Side-chain chemistry at a nanobody interface with the chaperone IpgC

A binder for this site faced a mixed chemical problem. The target, the chaperone protein IpgC from Alphaproteobacteria (possibly one domain of it), presented a mostly helical surface on which nonpolar and aromatic side chains lay among arginines, a lysine and several acids. Covering nonpolar surface releases water and is usually favorable, whereas covering a charged or polar group is costly unless a new partner replaces that water. A nanobody had to manage both with the same few loops.

Target sequence: MSILDFEWTAVSKAGGAIEQLLPVLDNMFESLKEQGVLDDSTHSALRSGILPKFALSISDAELERRLREGYDFLCVGDVGKAAVSFERLCRLDPLEGRYLYALSTTFQIRGQFEVAAKLYVMSIALGVGGADPHVRLGECLMASNEFSEAKDVLDHAIELAGSDPAQSVAERRARKLRTIVSGKVLAS

Starting nanobody sequence: QVQLQESGGGLVQAGGSLRLSCTTSGFVYDDPILSWFRQAPGEEREFVGAIDVADGDTDYADSVKGRFTISRDNAKNTFYLQMNSLKTEDTAVYYCAAIVGGSSNRDEDYFYWGQGTQVTVSS

Computed backbone of the complex, before any changes:
Amino acid sequence: MSILDFEWTAVSKAGGAIEQLLPVLDNMFESLKEQGVLDDSTHSALRSGILPKFALSISDAELERRLREGYDFLCVGDVGKAAVSFERLCRLDPLEGRYLYALSTTFQIRGQFEVAAKLYVMSIALGVGGADPHVRLGECLMASNEFSEAKDVLDHAIELAGSDPAQSVAERRARKLRTIVSGKVLAS
Amino acid sequence: QVQLQESGGGLVQAGGSLRLSCTTSGFVYDDPILSWFRQAPGEEREFVGAIDVADGDTDYADSVKGRFTISRDNAKNTFYLQMNSLKTEDTAVYYCAAIVGGSSNRDEDYFYWGQGTQVTVSS
């Protein structure tokens, strides 16, 4: 019942070179596309690097406004409209990890932990920094009973947050989850 | 539309107590982090503390730990900052704020803010 193949291992071992990650990202896009999450045009934009946001002359300020609009829908409980908003952003820029992160939260809220986990791994691969994506990925892995992999991800989250006082809440959350996971691994 | 509104600020003597309230609206299915920040004149805005709505756990800046307590109403539309043993250094405008999808203590990562309420601690 693994919800991730080797995607986390590949991303966690990458030295920051996008060329090492392109095959992993391509496979993950293909898997998500087969589940109806991302479409052919988004996948094609990833492969070509020809981003629709540039072709449509959409400014950074307008992209940020659309991101806020998606979070507004999320906050009022319209998870469906939030997901549509974030998916549209992913189509405009499939290389922006913040959009994949936002989309992933909508799947996690809906209990679709395999989809959410893949999207969080992609967001990490695309440079979303800090501990939050690791904590969220850990949560999805725990919800899917993938405790050994959750342990590894949460250890990374603790390492990332431990030297940054601005991530003290994320560190506390990661450590709390890591303690729970340790109990599950030992009991199995 | 998410809206946050602070109340309860005022003048208090050093050693005294004050409770701030933040009324929130527009949080239905999210588990936000609800936070308090403060800004003294001429200073940058600083984190005071947060409550994680998902599990009720709290976190505090070192400067207020042991003196300030954050709690939330069971109706889930108001959270509080109880400030005890107030010092003149606690004088500031206090803001409530919210983040969804993250857990940062940095003010630049928060999208949703109240207008602020003044707390003045006299010696």
């Amino acid at each position: 019942m693994s919800i991730l193949d080797f995607e986390w291992t590949a991303v966690s071992k990458a030295g920051g070179a996008i060329e090492q990650l392109l095959p992993v990202l391509d496979n993950m896009f293909e898997s998500l596309k087969e589940q109806g999450v991302l479409d052919d045009s988004t996948h094609s934009a990833l492969r070509s690097g020809i981003l629709p946001k540039f072709a449509l002359s959409i400014s950074d300020a307008e992209l940020e406004r659309r991101l806020r609009e998606g979070y507004d829908f999320l906050c009022v409980g319209d998870v469906g409209k939030a997901a549509v908003s974030f998916e549209r952003l992913c189509r405009l820029d499939p290389l922006e990890g913040r959009y994949l992160y936002a989309l992933s939260t909508t799947f996690q809220i809906r209990g679709q932990f395999e989809v959410a986990a893949k999207l969080y791994v992609m967001s990490i691969a695309l440079g979303v920094g800090g501990a939050d994506p690791h904590v969220r990925l850990g949560e999805c892995l725990m919800a899917s009973n993938e405790f050994s992999e959750a342990k590894d991800v949460l250890d990374h989250a603790i390492e990332l947050a431990g030297s940054d006082p601005a991530q003290s809440v994320a560190e506390r959350r990661a450590r709390k989850l890591r303690t729970i996971v340790s109990g599950k691994v030992l009991a199995s | 539309q998410v809206q946050l509104q602070e109340s309860g600020g005022g003048l208090v003597q050093a050693g005294g107590s004050l409770r701030l309230s933040c009324t929130t609206s527009g949080f239905v299915y999210d588990d936000p982090i609800l936070s308090w920040f403060r800004q003294a004149p001429g200073e940058e805005r600083e984190f005071v503390g947060a409550i994680d709505v998902a599990d009720g756990d709290t976190d505090y800046a070192d400067s207020v730990k042991g003196r300030f307590t954050i709690s939330r109403d069971n109706a889930k539309n108001t959270f509080y900052l109880q400030m005890n043993s107030l010092k003149t250094e606690d004088t500031a405008v206090y803001y409530c704020a919210a983040i969804v999808g993250g857990s940062s203590n940095r003010d630049e990562d928060y999208f949703y803010w109240g207008q602020g309420t003044q707390v003045t601690v006299s010696s």

All structures here were predicted, and every shift in binding was computed from them rather than measured. Residues are numbered sequentially along each chain, not by an antibody convention.

In the starting model, the binder's CDR1 lay against target residues C75, V76 and G77. Its CDR2 aspartates D52, D55 and D57 formed salt bridges with a basic stretch of the target comprising R172, R173 and K176. CDR3 reached from target R68, Y71 and D72 past Y101 and D132 to the loop around A166. Each round altered the best design so far, called the incumbent, and was judged against it.

1. The change G101F, in CDR3, was predicted to boost binding. The glycine had offered only a backbone hydrogen bond to target Y101, which shares its number by coincidence. Phenylalanine kept that bond and set its ring against target L74, T105, I109 and R136. Elsewhere, binder V28 gained contact with target C75, and binder I33 with target R173. The ring probably helped by covering a largely nonpolar patch that glycine had left open. This variant became the incumbent.

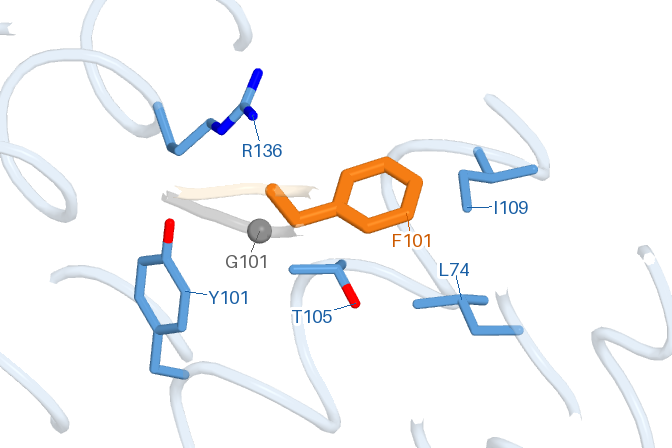
G101F is shown with the old residue in gray, the new side chain in orange, and target L74, Y101, T105, I109 and R136 in blue. These views use one predicted model apiece and draw its polar contacts as dashes; the description keeps to bonds found in a majority of the models.

2. With F101L at the same position, predicted affinity fell sharply. Phenylalanine had rested on target L74, T105, I109 and R136, but the leucine variant could not be placed reliably on the target, so there were no new contacts to compare. A branched aliphatic group may have fitted less well than a flat ring. Evidently, being hydrophobic was not enough here, and F101 was retained.

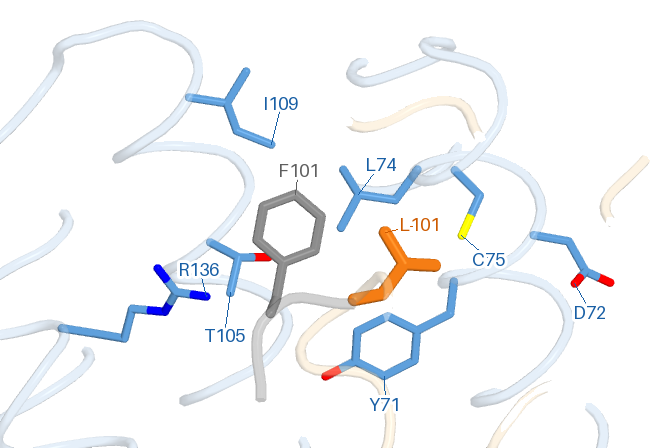
F101L is shown laid onto the earlier design's pose, with target Y71, D72, L74, C75, T105, I109 and R136.

3. F101N left predicted binding about the same. Asparagine gave up the ring's contacts with target L74, I109 and R136 but kept the backbone bond to target Y101. It hydrogen-bonded to target Y71 and T105 and lay against both, as well as against target Y101. Binder Y29 also met target V79, and binder V100 met target Y71. Polar bonds to the hydroxyl-bearing residues of this patch seem to have made up for the lost nonpolar contact. With no clear gain, the incumbent kept phenylalanine.

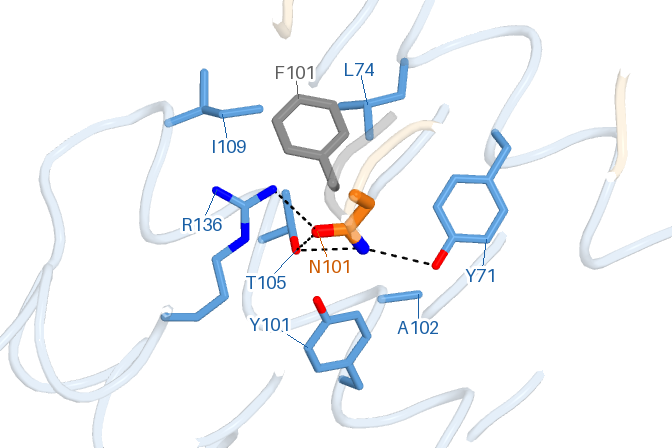
F101N is shown among target Y71, L74, Y101, A102, T105, I109 and R136.

4. F101Q was far inferior by the score. Like asparagine, glutamine lost the ring's contacts with target L74, I109 and R136, touched target Y71, Y101 and T105, and preserved the backbone bond. It hydrogen-bonded to target Y71 but not to T105, and binder V28 no longer pressed against target C75. The extra methylene may have put the amide out of register, although such similar contacts hardly explain so large a difference between the two amides. The incumbent stood.

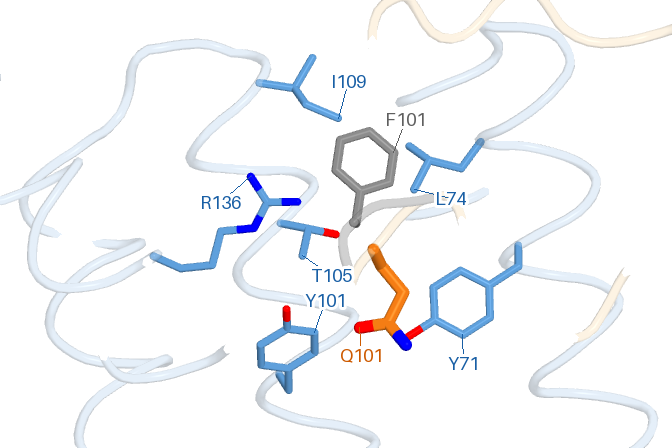
F101Q is shown with target Y71, L74, Y101, T105, I109 and R136.

5. The change D59H, in CDR2, was predicted to diminish binding. Aspartate had touched and hydrogen-bonded to target S168. Histidine did both and also leaned on target R172. New contacts appeared elsewhere, including a salt bridge from binder D52 to target K176, while binder F27 and V28 lost their packing against target C75, and binder I33 left target R173. Removing a negative charge beside the target's basic stretch may have been the cost, as may the loosening of CDR1. D59 stayed.

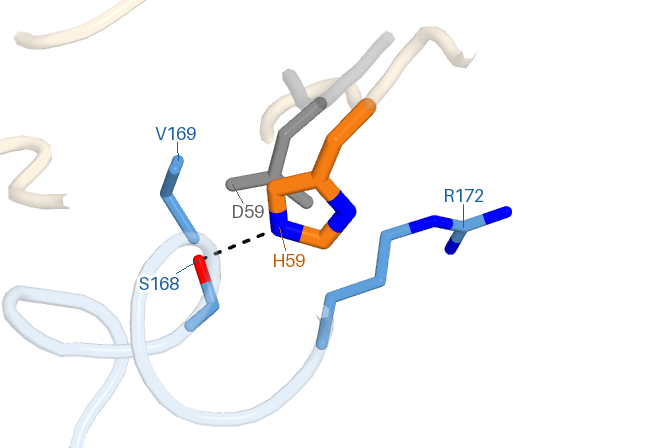
D59H is shown beside target S168, V169 and R172.

6. V100L and F101G were made together in CDR3, and predicted affinity fell steeply. In the incumbent, binder V100 had touched target C75, and binder F101 had covered the patch around target L74 and I109. The double variant had no trustworthy placement from which to read contacts. Restoring glycine undid the gain of round 1 and plausibly contributed, but the effect of the larger residue at position 100 was never isolated. Neither change was kept.

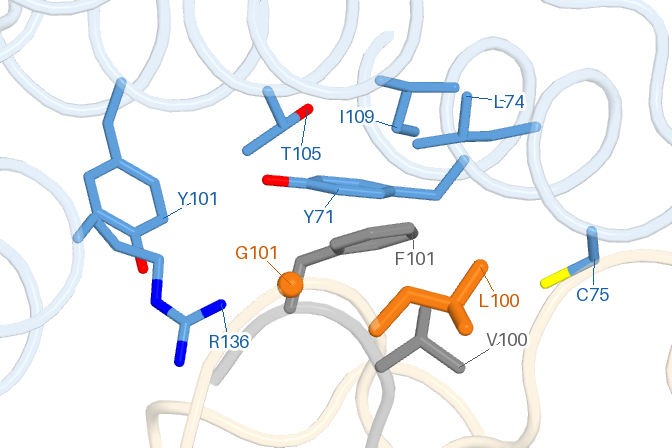
V100L and F101G are shown with target Y71, L74, C75, Y101, T105, I109 and R136.

7. D55W in CDR2 and D107A in CDR3 were made together, and predicted affinity rose. Binder D55 had formed a salt bridge with target K176. Tryptophan instead lay across target R173, K176 and L177, and binder D52 gained packing against R173. Arginine and lysine carry their charges on long hydrocarbon stems, which together with a leucine can make a good bed for an aromatic ring. Binder position 107 had no lasting contact with the target before or after. The contacts therefore suggested tryptophan as the cause, but the round could not apportion the credit. Both changes entered the incumbent.

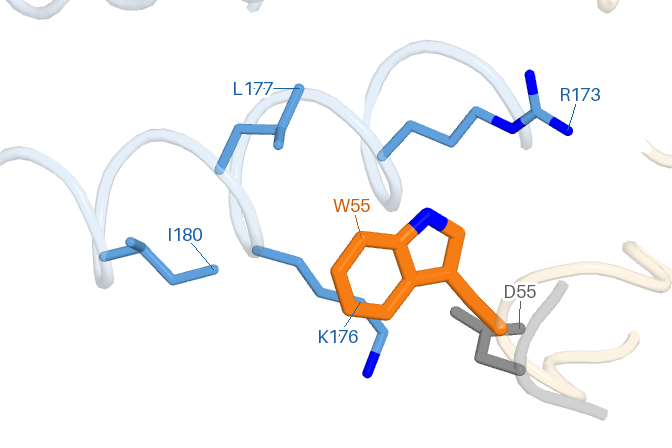
D55W is shown with target R173, K176, L177 and I180.

8. Y112W, in CDR3, proved inferior by the score. Tyrosine had hydrogen-bonded to the backbone of target Y71 and D72 and to the D72 side chain, while resting on target C75. Tryptophan touched target Y71 and C75 and still bonded to the D72 side chain, but the backbone bonds disappeared, as did the packing of binder D52 against target R173. The tyrosine hydroxyl, which can both donate and accept, probably suited this spot better than a bulkier indole that can only donate. Y112 was retained.

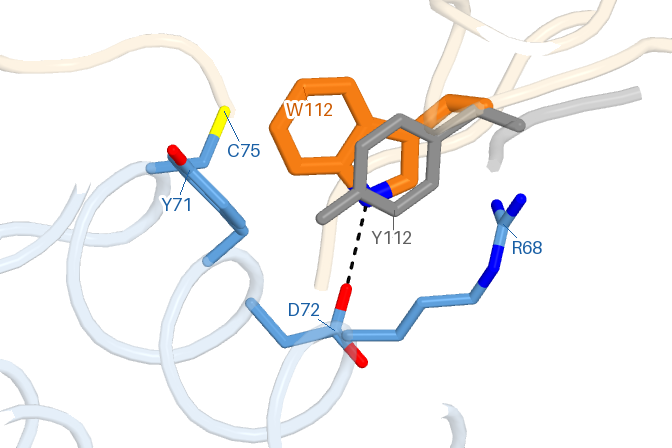
Y112W is shown with target R68, Y71, D72 and C75.

9. W55F, in CDR2, came out about level with the incumbent by the score. Phenylalanine lay on target R173, K176 and L177, just as tryptophan had. The backbone of binder T58 gained a hydrogen bond to target R172, while binder D52 stopped packing against target R173. The tie suggested that an aromatic face sufficed here, without the full size or the nitrogen of the indole. The incumbent kept W55.

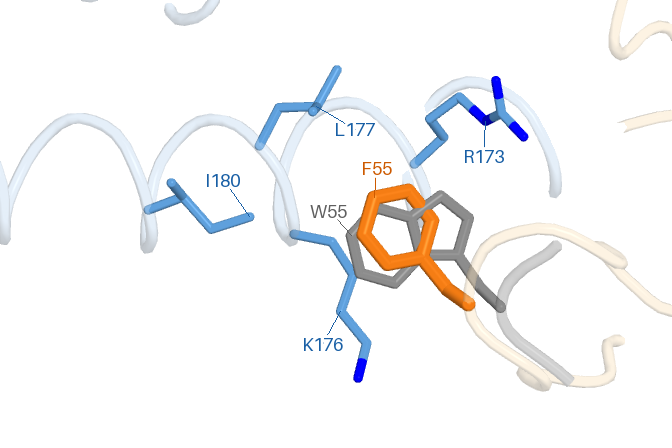
W55F is shown alongside target R173, K176, L177 and I180.

10. Predicted affinity fell with Y29F, in CDR1. In the incumbent, tyrosine had touched target L74, G77, V79 and I109 and hydrogen-bonded to the G77 backbone. Phenylalanine kept target L74 and I109 and picked up C75, but lost G77 and V79 along with the hydrogen bond. Because the two side chains differ only by a hydroxyl, that group probably helped hold the ring against the target loop. The change was not kept.

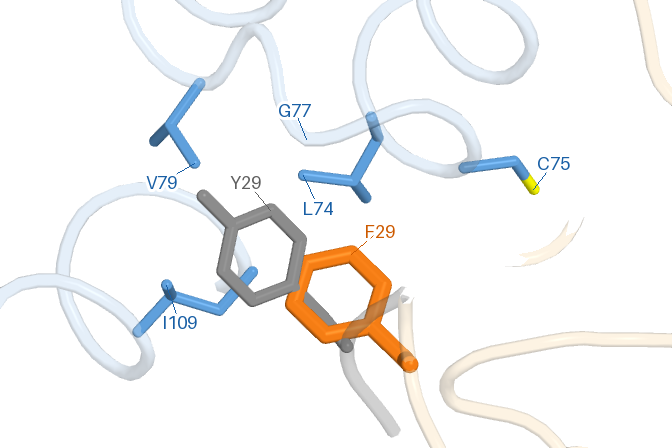
Y29F is shown with target L74, C75, G77, V79 and I109.

11. D59G, in CDR2, was predicted to diminish binding greatly. By this stage the incumbent's D59 formed a salt bridge with target R172 as well as its hydrogen bond to target S168. Glycine made neither and only grazed R172. Losing these polar interactions was the likeliest cause, and the added backbone flexibility of glycine may have compounded it. The aspartate remained.

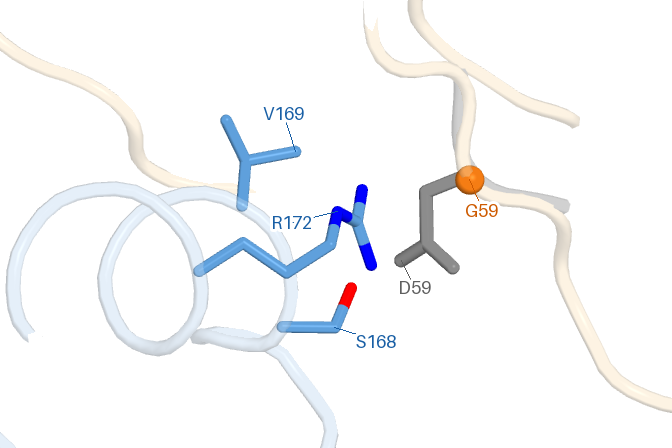
D59G is shown near target S168, V169 and R172.

12. D59S was far inferior to the incumbent by the score. Serine preserved the hydrogen bond to target S168 but lost the salt bridge to target R172, and a new bond from the backbone of binder T58 to R172 did not rescue the design. Histidine and serine had now both kept the S168 bond and still fallen short. What all three replacements lacked was the negative charge, which made it the most plausible requirement at this position. D59 was again retained.

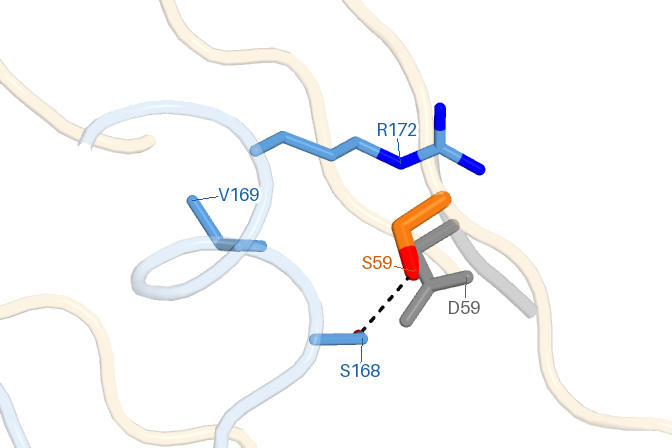
D59S is shown with target S168, V169 and R172.

13. The pairing of Y29K in CDR1 with D57Y in CDR2 was predicted to diminish binding. Lysine found no stable partner where tyrosine had engaged target L74, G77, V79 and I109. At binder position 57, tyrosine replaced a salt bridge to target K176 with simple contact and no longer touched target R172. Packing was also lost between binder V28 and target G77, and between binder D52 and target R173. Either change could have been responsible, and neither was carried forward.

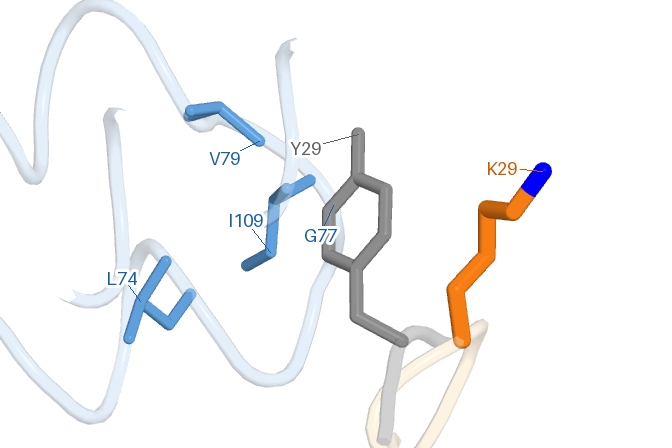
Y29K is shown with target L74, G77, V79 and I109.

14. P32I, in CDR1, was superior by the score. Proline had made no persistent contact with the target, and isoleucine only brushed target R173, so direct contact explained little. Nearby, binder D31 gained a salt bridge to target R173, and binder V100 met target Y71. Binder D52 and F101 lost their packing against target R173 and R136, respectively. Proline restricts the backbone, and replacing it may have let the loop settle so that its acidic neighbor reached the arginine. This variant became the incumbent.

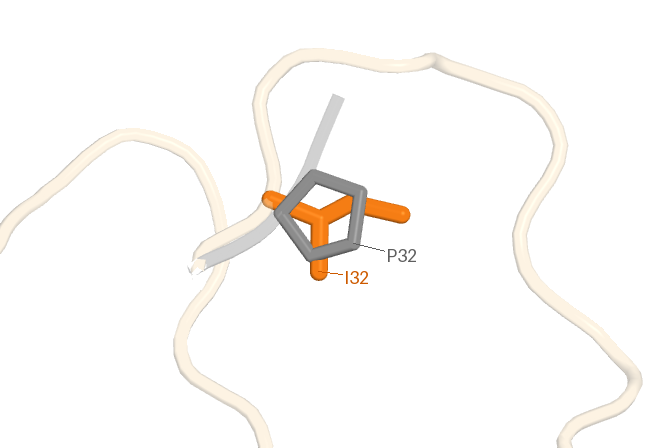
P32I is shown in close-up, with no target residue near enough to be drawn.

15. With V28N, in CDR1, predicted affinity fell. Valine had nestled against target C75, V76 and G77 while its backbone hydrogen-bonded to that of C75. Asparagine kept this bond and added one to the backbone of target V76, but packed against V76 alone. Binder F101 regained target R136, and binder D31 came close to the like-charged target E139. The lost nonpolar contact, perhaps together with that repulsion, seems to have outweighed the new hydrogen bond. V28 was retained.

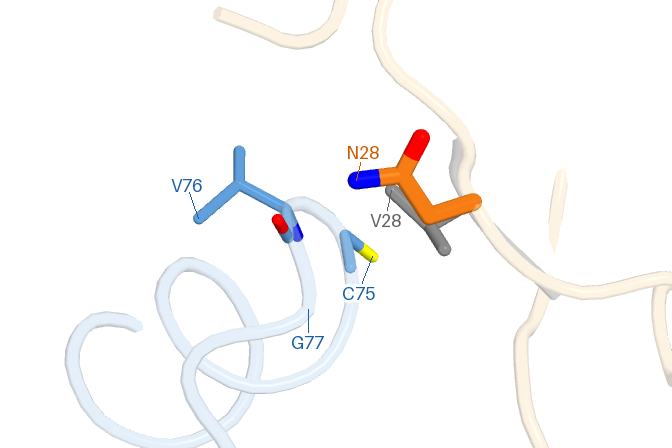
V28N is shown with target C75, V76 and G77.

The best design overall was the incumbent from round 14, which carried P32I, D55W, G101F and D107A. Its predicted binding was far stronger than that of the starting nanobody.

Final nanobody sequence: QVQLQESGGGLVQAGGSLRLSCTTSGFVYDDIILSWFRQAPGEEREFVGAIDVAWGDTDYADSVKGRFTISRDNAKNTFYLQMNSLKTEDTAVYYCAAIVFGSSNRAEDYFYWGQGTQVTVSS

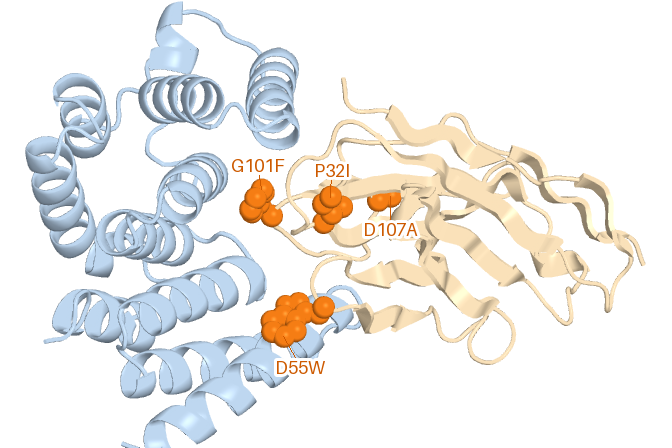
The whole final complex is shown with the target in pale blue, the binder in pale orange, and the side chains that differ from the start as orange spheres.

Taken together, the predictions favored a binder that covered the target's nonpolar patches while keeping particular polar anchors. In CDR3, position 101 did best with phenylalanine against target L74, T105 and I109, or about equally with asparagine bonded to target Y71 and T105. Glycine was poorer there, and leucine and glutamine much poorer. Binder position 112 favored tyrosine, bonded to the backbone of target Y71 and D72, over tryptophan. Binder S103, N105 and F111 also carried the modelled interface, at target D132, A166 and R68 respectively, but were never varied.

Along the target's basic stretch, the predictions favored acids combined with an aromatic ring. Binder D59 paired with target R172, binder D31 and D52 with target R173, and binder D57 with target K176, although among these acids only D59 was tested alone. Tryptophan and phenylalanine served about equally at binder position 55, with the caveat that the gain over aspartate was seen only alongside D107A.

In CDR1, the predictions favored valine at 28 and tyrosine at 29 against the target segment around G77, and isoleucine over proline at 32. The changes to avoid were removing the charge at binder position 59, giving up the tyrosine hydroxyl at 29 or 112, and placing a polar amide at 28. Chemical resemblance was an unreliable guide, since a single hydroxyl or methylene was enough to alter the predicted outcome.